Nanobody swaps against a Weissella acylphosphatase

The starting design was a 115-residue nanobody, modelled against a helix and neighbouring strand of acylphosphatase from Weissella. All structures and outcomes here were computed, with each swap's effect inferred from prediction rather than measurement.

Target: MQQAVRMNVFGRVQGVGFRWAARQLAERLNIKGYVVNKDDGSVLIEAQGEQADLRKFMAQVEIGPSNGTKVHHVMISSLEVNPEHTVFKIY

Starting nanobody: EVQLVESGGGLVQAGESLRLSCAASGSISGIDMWGWYRQPPGKQREGVAAITENNIAFYAESVKGRFAISKANAKNTVYLQMNSLRPEDTAVYYCKVLQGLDSYWGQGTQVTVSS

The two are predicted to dock like this:
């Protein structure tokens, strides 16, 4: 079953390779969507995929997808699946 | 609603081990993920380890190889085995669950590692 979520990730998450690591993780788990830095220092992810794979993606993001990241807080909300997402992009 | 109770914290010397436990009660069906977080003195909370419903575990880089997360499904309890403890592991440790998209947190247990 496909599911989609928005994740607003707060912490030491910009300038530390977070977006690159998130894309690599998404590719391994067949997660589509995108990741982008926000002006307030947080990172926004919109992610969709199979429910079990999406849960793995979310768990790794909560902990930090790469060395050097420190995730303090993640706000998660539901999204409708968008069939136009076919890859996972860095913006 | 899920209620979480942590235990196992304490004062230890560097190099020693502790095992934290977190027992869940209340409306506990449908928990998707269990996690351990910590808040070092004067710092913001950070993720330490997480385990999914199907027992896939993830660790912060600073604790890989030293900490192990596990669950006992029959007891609705998650554990954090903390080996080779260091002064920088000193923090209040919190248990968290994700049930659907709702998060529930425990009250925290203090771990203090002295040199």
């Amino acid at each position: 079953m496909q599911q989609a979520v928005r994740m607003n990730v707060f912490g030491r998450v910009q300038g530390v390779g977070f977006r690159w690591a998130a894309r690599q993780l998404a590719e391994r788990l067949n997660i589509k969507g995108y990741v982008v830095n926000k002006d307030d220092g947080s990172v926004l992810i919109e992610a969709q995929g199979e429910q079990a794979d999406l849960r793995k993606f979310m768990a790794q993001v909560e902990i930090g997808p790469s060395n050097g990241t420190k995730v303090h807080h993640v706000m998660i909300s539901s999204l409708e699946v968008n069939p136009e997402h076919t890859v996972f992009k860095i913006y | 609603e899920v209620q979480l109770v942590e235990s196992g914290g304490g004062l230890v010397q560097a190099g020693e081990s502790l095992r934290l436990s977190c027992a869940a009660s209340g409306s506990i069906s449908g928990i998707d993920m269990w996690g351990w977080y910590r808040q070092p003195p004067g710092k913001q909370r950070e993720g330490v380890a997480a385990i999914t419903e199907n027992n896939i575990a993830f660790y912060a880089e600073s604790v890989k190889g030293r900490f192990a997360i596990s669950k006992a499904n029959a007891k609705n309890t998650v554990y954090l085995q903390m080996n080779s403890l260091r002064p920088e592991d000193t923090a209040v440790y919190y248990c968290k669950v994700l049930q659907g998209l709702d998060s529930y947190w425990g009250q925290g247990t203090q771990v203090t590692v002295s040199s």

Numbering runs sequentially along each chain, not by an antibody scheme. Along the target's helix, CDR1 paired D32 with target R55 and rested M33 against target A59 and E62. In CDR2, A50 met target I63, and F58 covered target K56, A59 and Q60. CDR3 formed a salt bridge from K96 to target E62 and laid L101 along target I76, S77 and S78.

The framework took part too: Y37 hydrogen-bonded to target E62, Q44 to target H72, E46 paired with target K70, and E61 touched target N67. Each step below was made on, and compared with, the best design so far, called the parent.

1. Y59I in CDR2 with L98F in CDR3 ranked far worse. Y59 had only grazed target I63, and L98 target M58. The variant could not be placed confidently, so its contacts offered no explanation, and neither swap could be blamed alone.

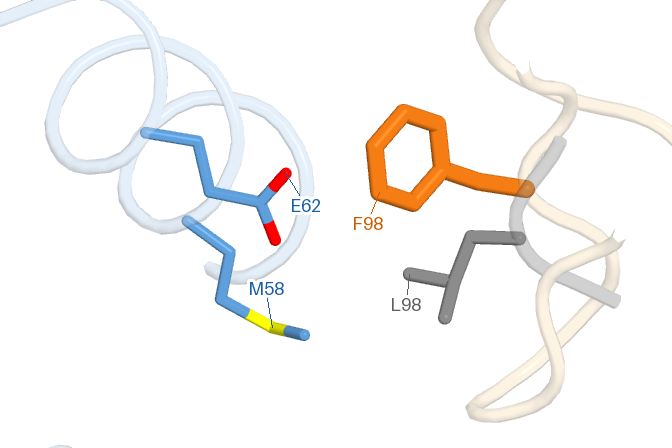
L98F near target M58 and E62, with the old side chain gray, the new one orange and target residues blue. Each close-up shows one of several predicted models, with close polar atoms joined by dashes; a bond that most other predictions lack is treated as absent in the text.

2. N54I, alone in CDR2, was predicted to weaken binding. N54 had no consistent target contact, and the variant had no reliable pose. Trading a polar amide for a branched hydrocarbon may have exposed a greasy group without giving it a partner.

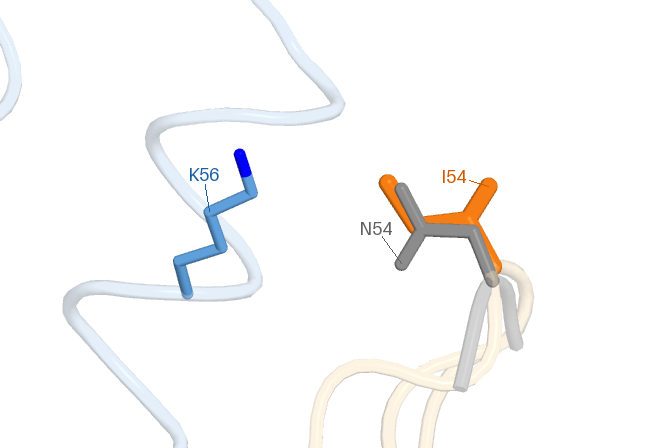
N54I shown with target K56.

3. L98G was expected to reduce affinity sharply, and it left the docking uncertain. Although leucine had only brushed target M58, glycine removes the side chain and frees the backbone, so L98 may have helped hold CDR3 in shape.

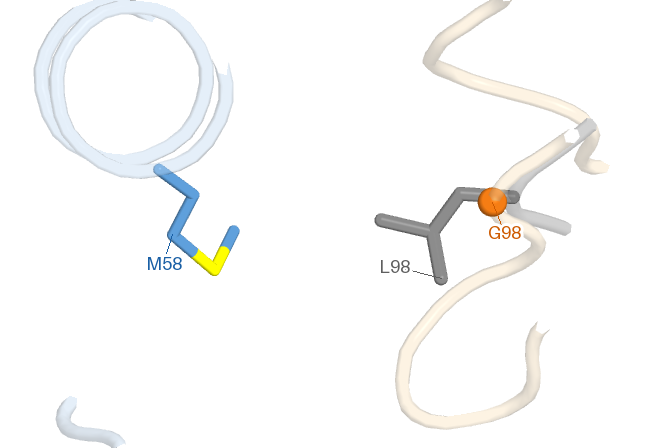
L98G beside target M58.

4. Two tryptophans, I56W in CDR2 and L98W, ranked worse than the parent. The old side chains had lightly touched target K56 and M58, respectively. No dependable pose emerged to show whether either large ring could fit.

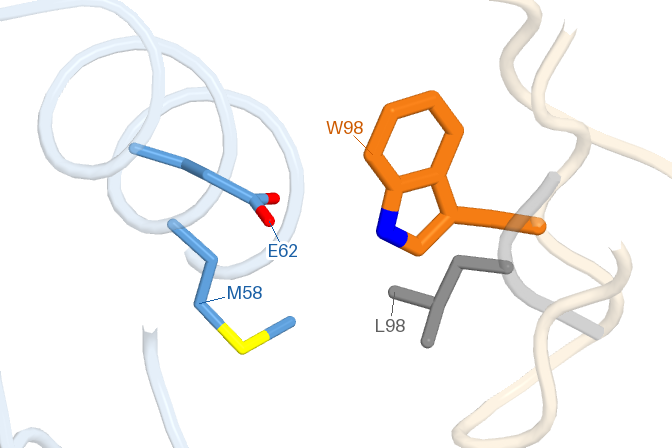
L98W with target M58 and E62.

5. With D32E in CDR1 and T52F in CDR2, predicted binding weakened greatly. D32 had formed a salt bridge with target R55, while T52 skimmed target R55 and A59. Glutamate keeps the charge at a longer reach and phenylalanine adds considerable bulk, but the uncertain pose left the cause open.

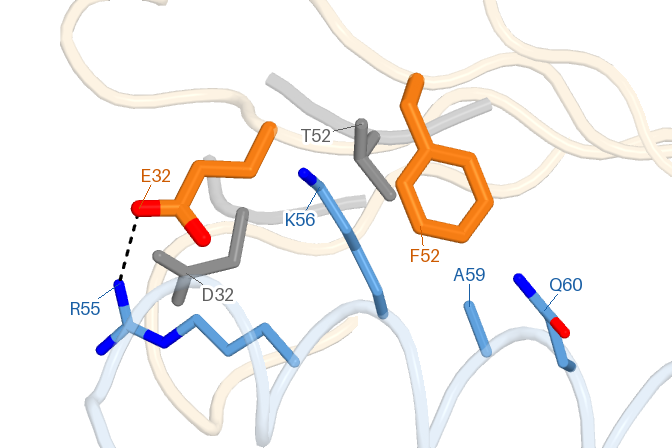
T52F and D32E with target R55, K56, A59 and Q60.

6. D32P plus G100F in CDR3 was expected to reduce affinity. Proline removed the charge that had paired with target R55, and phenylalanine replaced a glycine at the fringe of that same arginine. Both could constrain their loops, though no trustworthy pose was available to check.

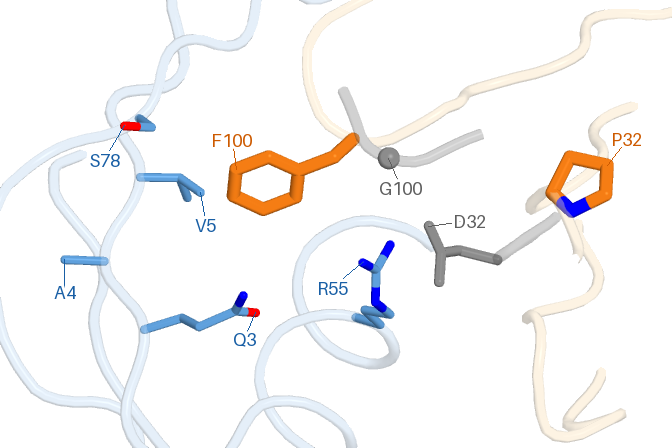
G100F and D32P with target Q3, A4, V5, R55 and S78.

7. Y59R combined with L98V ranked worse. The swaps put a charge where tyrosine had grazed target I63 and shortened the side chain near target M58. Again the binder's placement was unresolved, and the contacts could not explain the result.

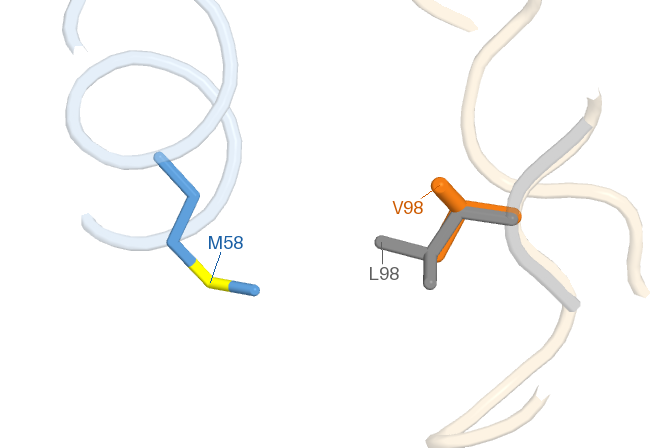
L98V near target M58, with the variant laid onto the earlier design's pose.

8. Y59F with K96Y in CDR3 was predicted to weaken binding substantially, and gave no convincing pose. Y59F only deleted a hydroxyl at the interface margin near target I63, whereas K96Y removed the charge paired with target E62. The lost salt bridge was the likelier cause, though it was not tested separately.

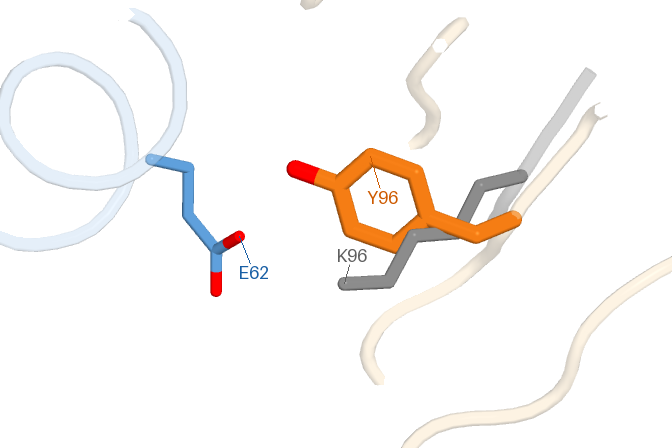
K96Y beside target E62.

9. I56T and F58V, both in CDR2, were expected to enhance affinity, and this variant became the parent. T56 settled against target K56, which isoleucine had hardly reached. V58 gave up phenylalanine's contact with that lysine, kept target A59 and Q60, and gained target I63. Smaller side chains may have let CDR2 sit more snugly on the helix, with the credit belonging to the pair.

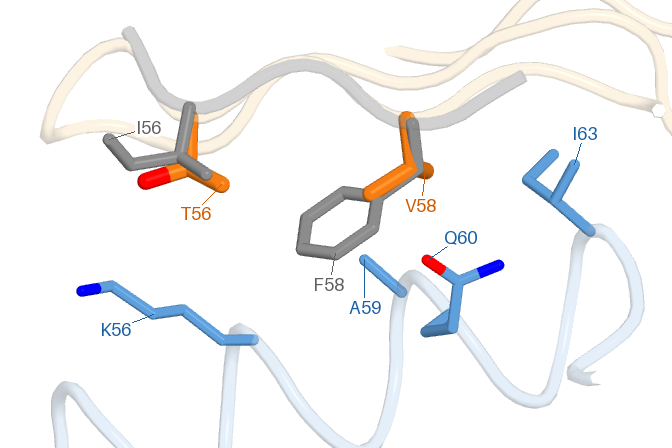
F58V and I56T with target K56, A59, Q60 and I63.

10. D32R together with K96L ranked worse. The binder adopted a different pose, with R32 hydrogen-bonding to target H72 and L96 resting on target H73. The salt bridges to target R55 and E62 were both gone, suggesting that these complementary charges had helped position the nanobody.

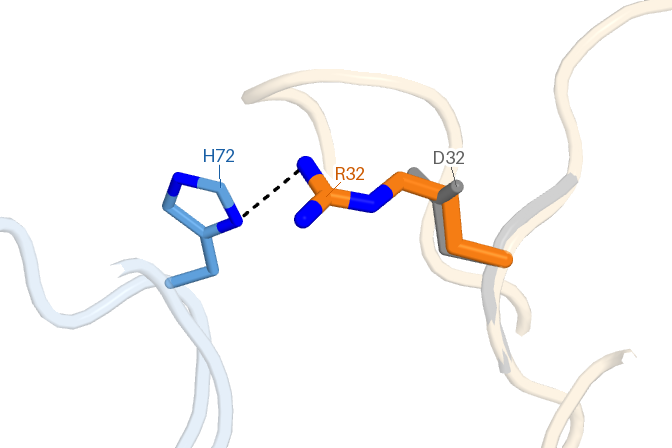
D32R with target H72, showing the old binder laid onto the new pose.

11. Predicted binding weakened with Y59V and L101N. V59 remained marginal to target I63. N101 kept contact with target S77 and hydrogen-bonded to target S78, but lost leucine's contact with target I76, while M33 picked up target E62. The new polar bond may have been poor compensation for hydrophobic contact along the strand.

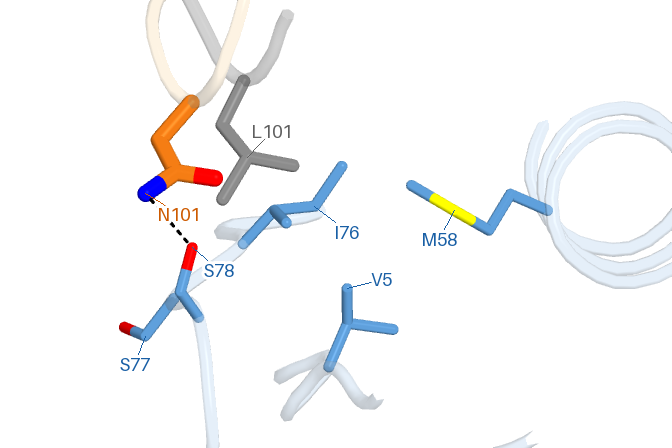
L101N with target V5, M58, I76, S77 and S78.

12. On its own, T56Q was expected to reduce affinity. Glutamine lay against target K56 just as threonine had, so the contacts did not explain the difference. A longer, more flexible side chain may simply have cost more to hold in place.

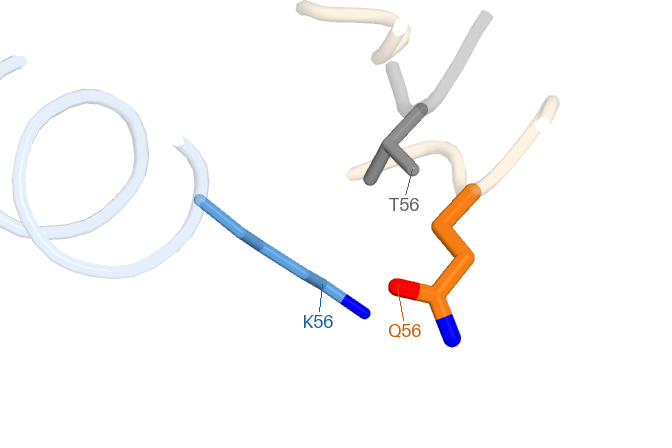
T56Q beside target K56.

13. The single CDR1 swap M33I ranked far better and was carried forward. In the parent, methionine had rested on target A59, and isoleucine kept that contact while adding target R55. Its compact, branched shape probably suited the surface formed by the alanine and the hydrocarbon stem of the arginine.

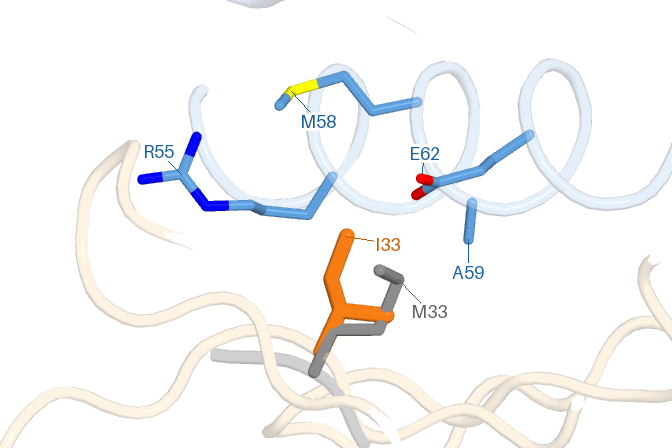
M33I with target R55, M58, A59 and E62.

14. N54E with S103N in CDR3 was predicted to strengthen binding, giving a new parent. N54 had by now been just touching target A52, whereas E54 sat against target A52 and R55 and formed a salt bridge with the arginine. N103 hydrogen-bonded to the backbone of target V74, where serine had no steady partner. Elsewhere, I33 reached target M58, E53 met target R55, and R45 bonded to the backbone of target H72, while Q44 lost its hold on that histidine and D32 its close packing with target R55. Either new polar link could have contributed.

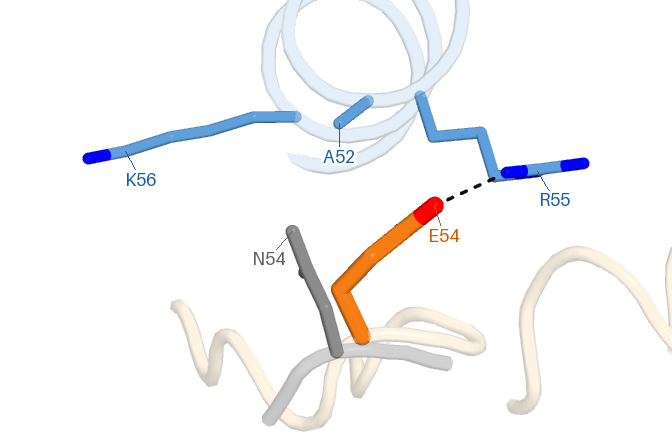
N54E with target A52, R55 and K56.

15. E53L in CDR2 and D102I in CDR3 ranked better, and both were kept. L53 stayed against target R55 but gave up glutamate's salt bridge to it. Position 102 had no stable target contact before or after, although neighbouring L101 gained target V5. With D32 and E54 already nearby, another acid at the arginine may have been dispensable, or I102 may have helped indirectly by shaping CDR3.

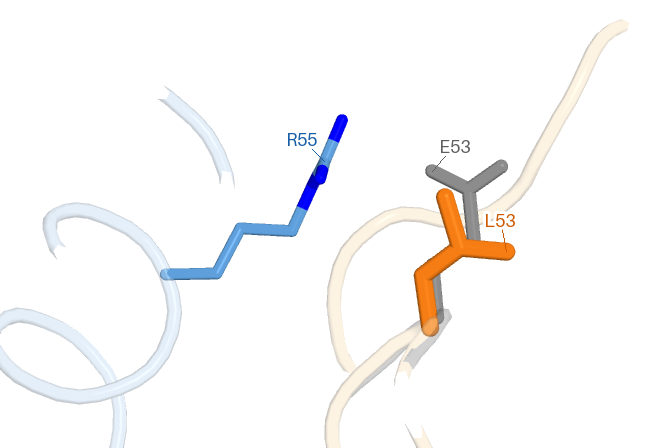
E53L beside target R55.

16. Y59I paired with L98H was expected to reduce affinity. Position 59 still only brushed target I63. L98 had by this point been nestled against target M58 and I76, and histidine exchanged those contacts for a hydrogen bond to target E62. L101 also lost target V5 and I76, and E54 its packing against target R55. Disruption of the hydrophobic cluster around CDR3 was a plausible cause.

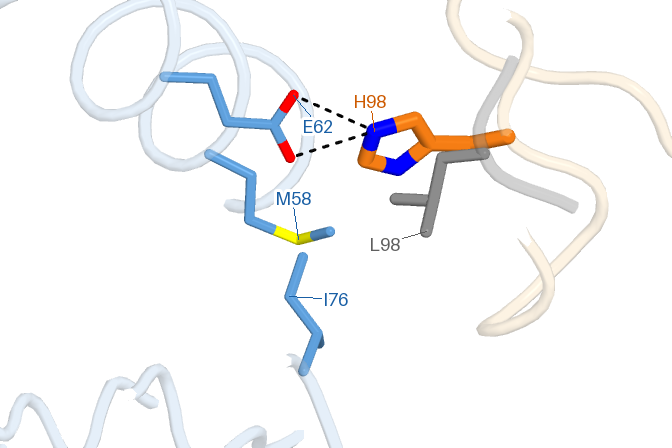
L98H with target M58, E62 and I76.

17. The combination of I33D and T56W ranked worse. Aspartate lost isoleucine's contacts with target R55, M58 and A59 and brought a negative charge close to target E62. W56 touched target K56 and Q60, and Y37 gained a hydrogen bond to the backbone of target E62. Those additions probably could not offset the lost packing and charge repulsion at position 33.

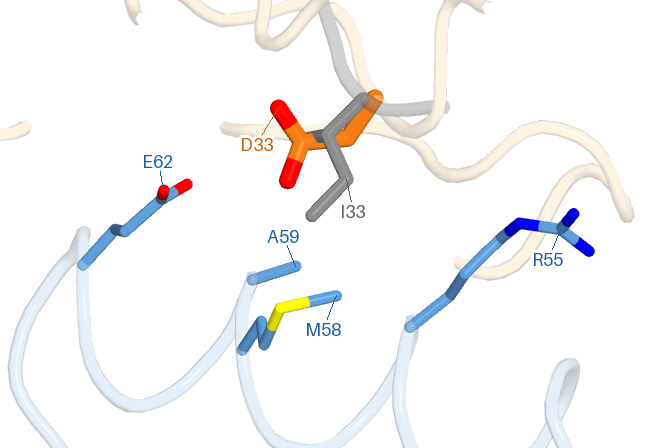
I33D with target R55, M58, A59 and E62.

18. E54Y with T56Y was predicted to weaken binding. Y54 kept target A52 but lost target R55, including the salt bridge, while Y56 stayed against target K56. R45 lost its backbone bond to target H72, L53 left target R55, and L98 left target M58. The two rings may have shifted the whole interface, in addition to removing a useful charge.

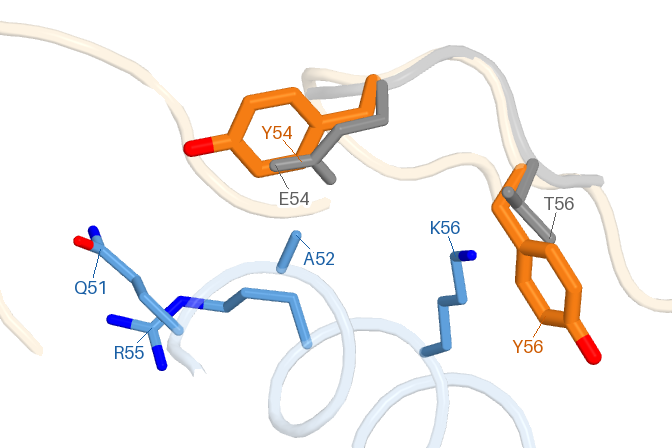
E54Y and T56Y with target Q51, A52, R55 and K56.

The best design was the one from step 15, carrying M33I, E53L, N54E, I56T, F58V, D102I and S103N. It ranked far better than the start, and its predicted interface was confident.

Final nanobody: EVQLVESGGGLVQAGESLRLSCAASGSISGIDIWGWYRQPPGKQREGVAAITLENTAVYAESVKGRFAISKANAKNTVYLQMNSLRPEDTAVYYCKVLQGLINYWGQGTQVTVSS

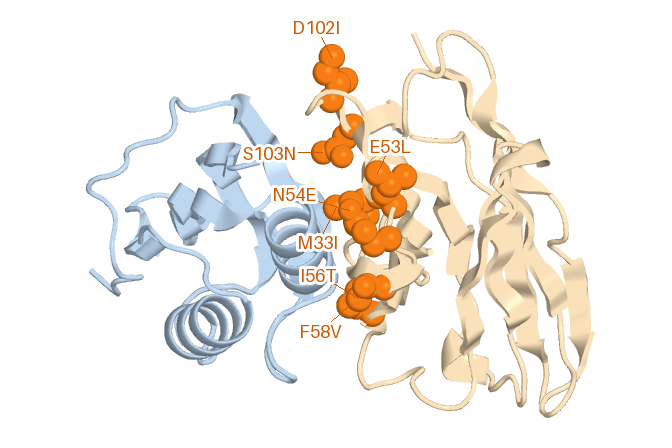
The whole final complex, with the target pale blue, the binder pale orange and side chains that differ from the start as orange spheres.

On the target's helix, the predictions favored compact side chains flanked by complementary charges. The clearest single gain was isoleucine at binder position 33, which ended up against target R55, M58 and A59. Acids at binder positions 32 and 54 paired with target R55, L53 lay against it, and K96 and Y37 engaged target E62. Small residues at 56 and 58 suited the stretch from target K56 to I63.

Toward the strands, the predictions favored leucines at binder positions 98 and 101, covering target V5, M58 and I76 between them. Binder G47, R45 and N103 hydrogen-bonded to the backbone of target V71, H72 and V74, respectively, and E46 paired with target K70, although the framework positions were never varied.

The predictions argued against replacing D32, K96 or either CDR3 leucine, placing an acid at 33 near target E62, or putting large side chains at 54 and 56. Most of those warnings came from paired swaps, so they were less firm than the single-swap evidence at positions 54, 56 and 98.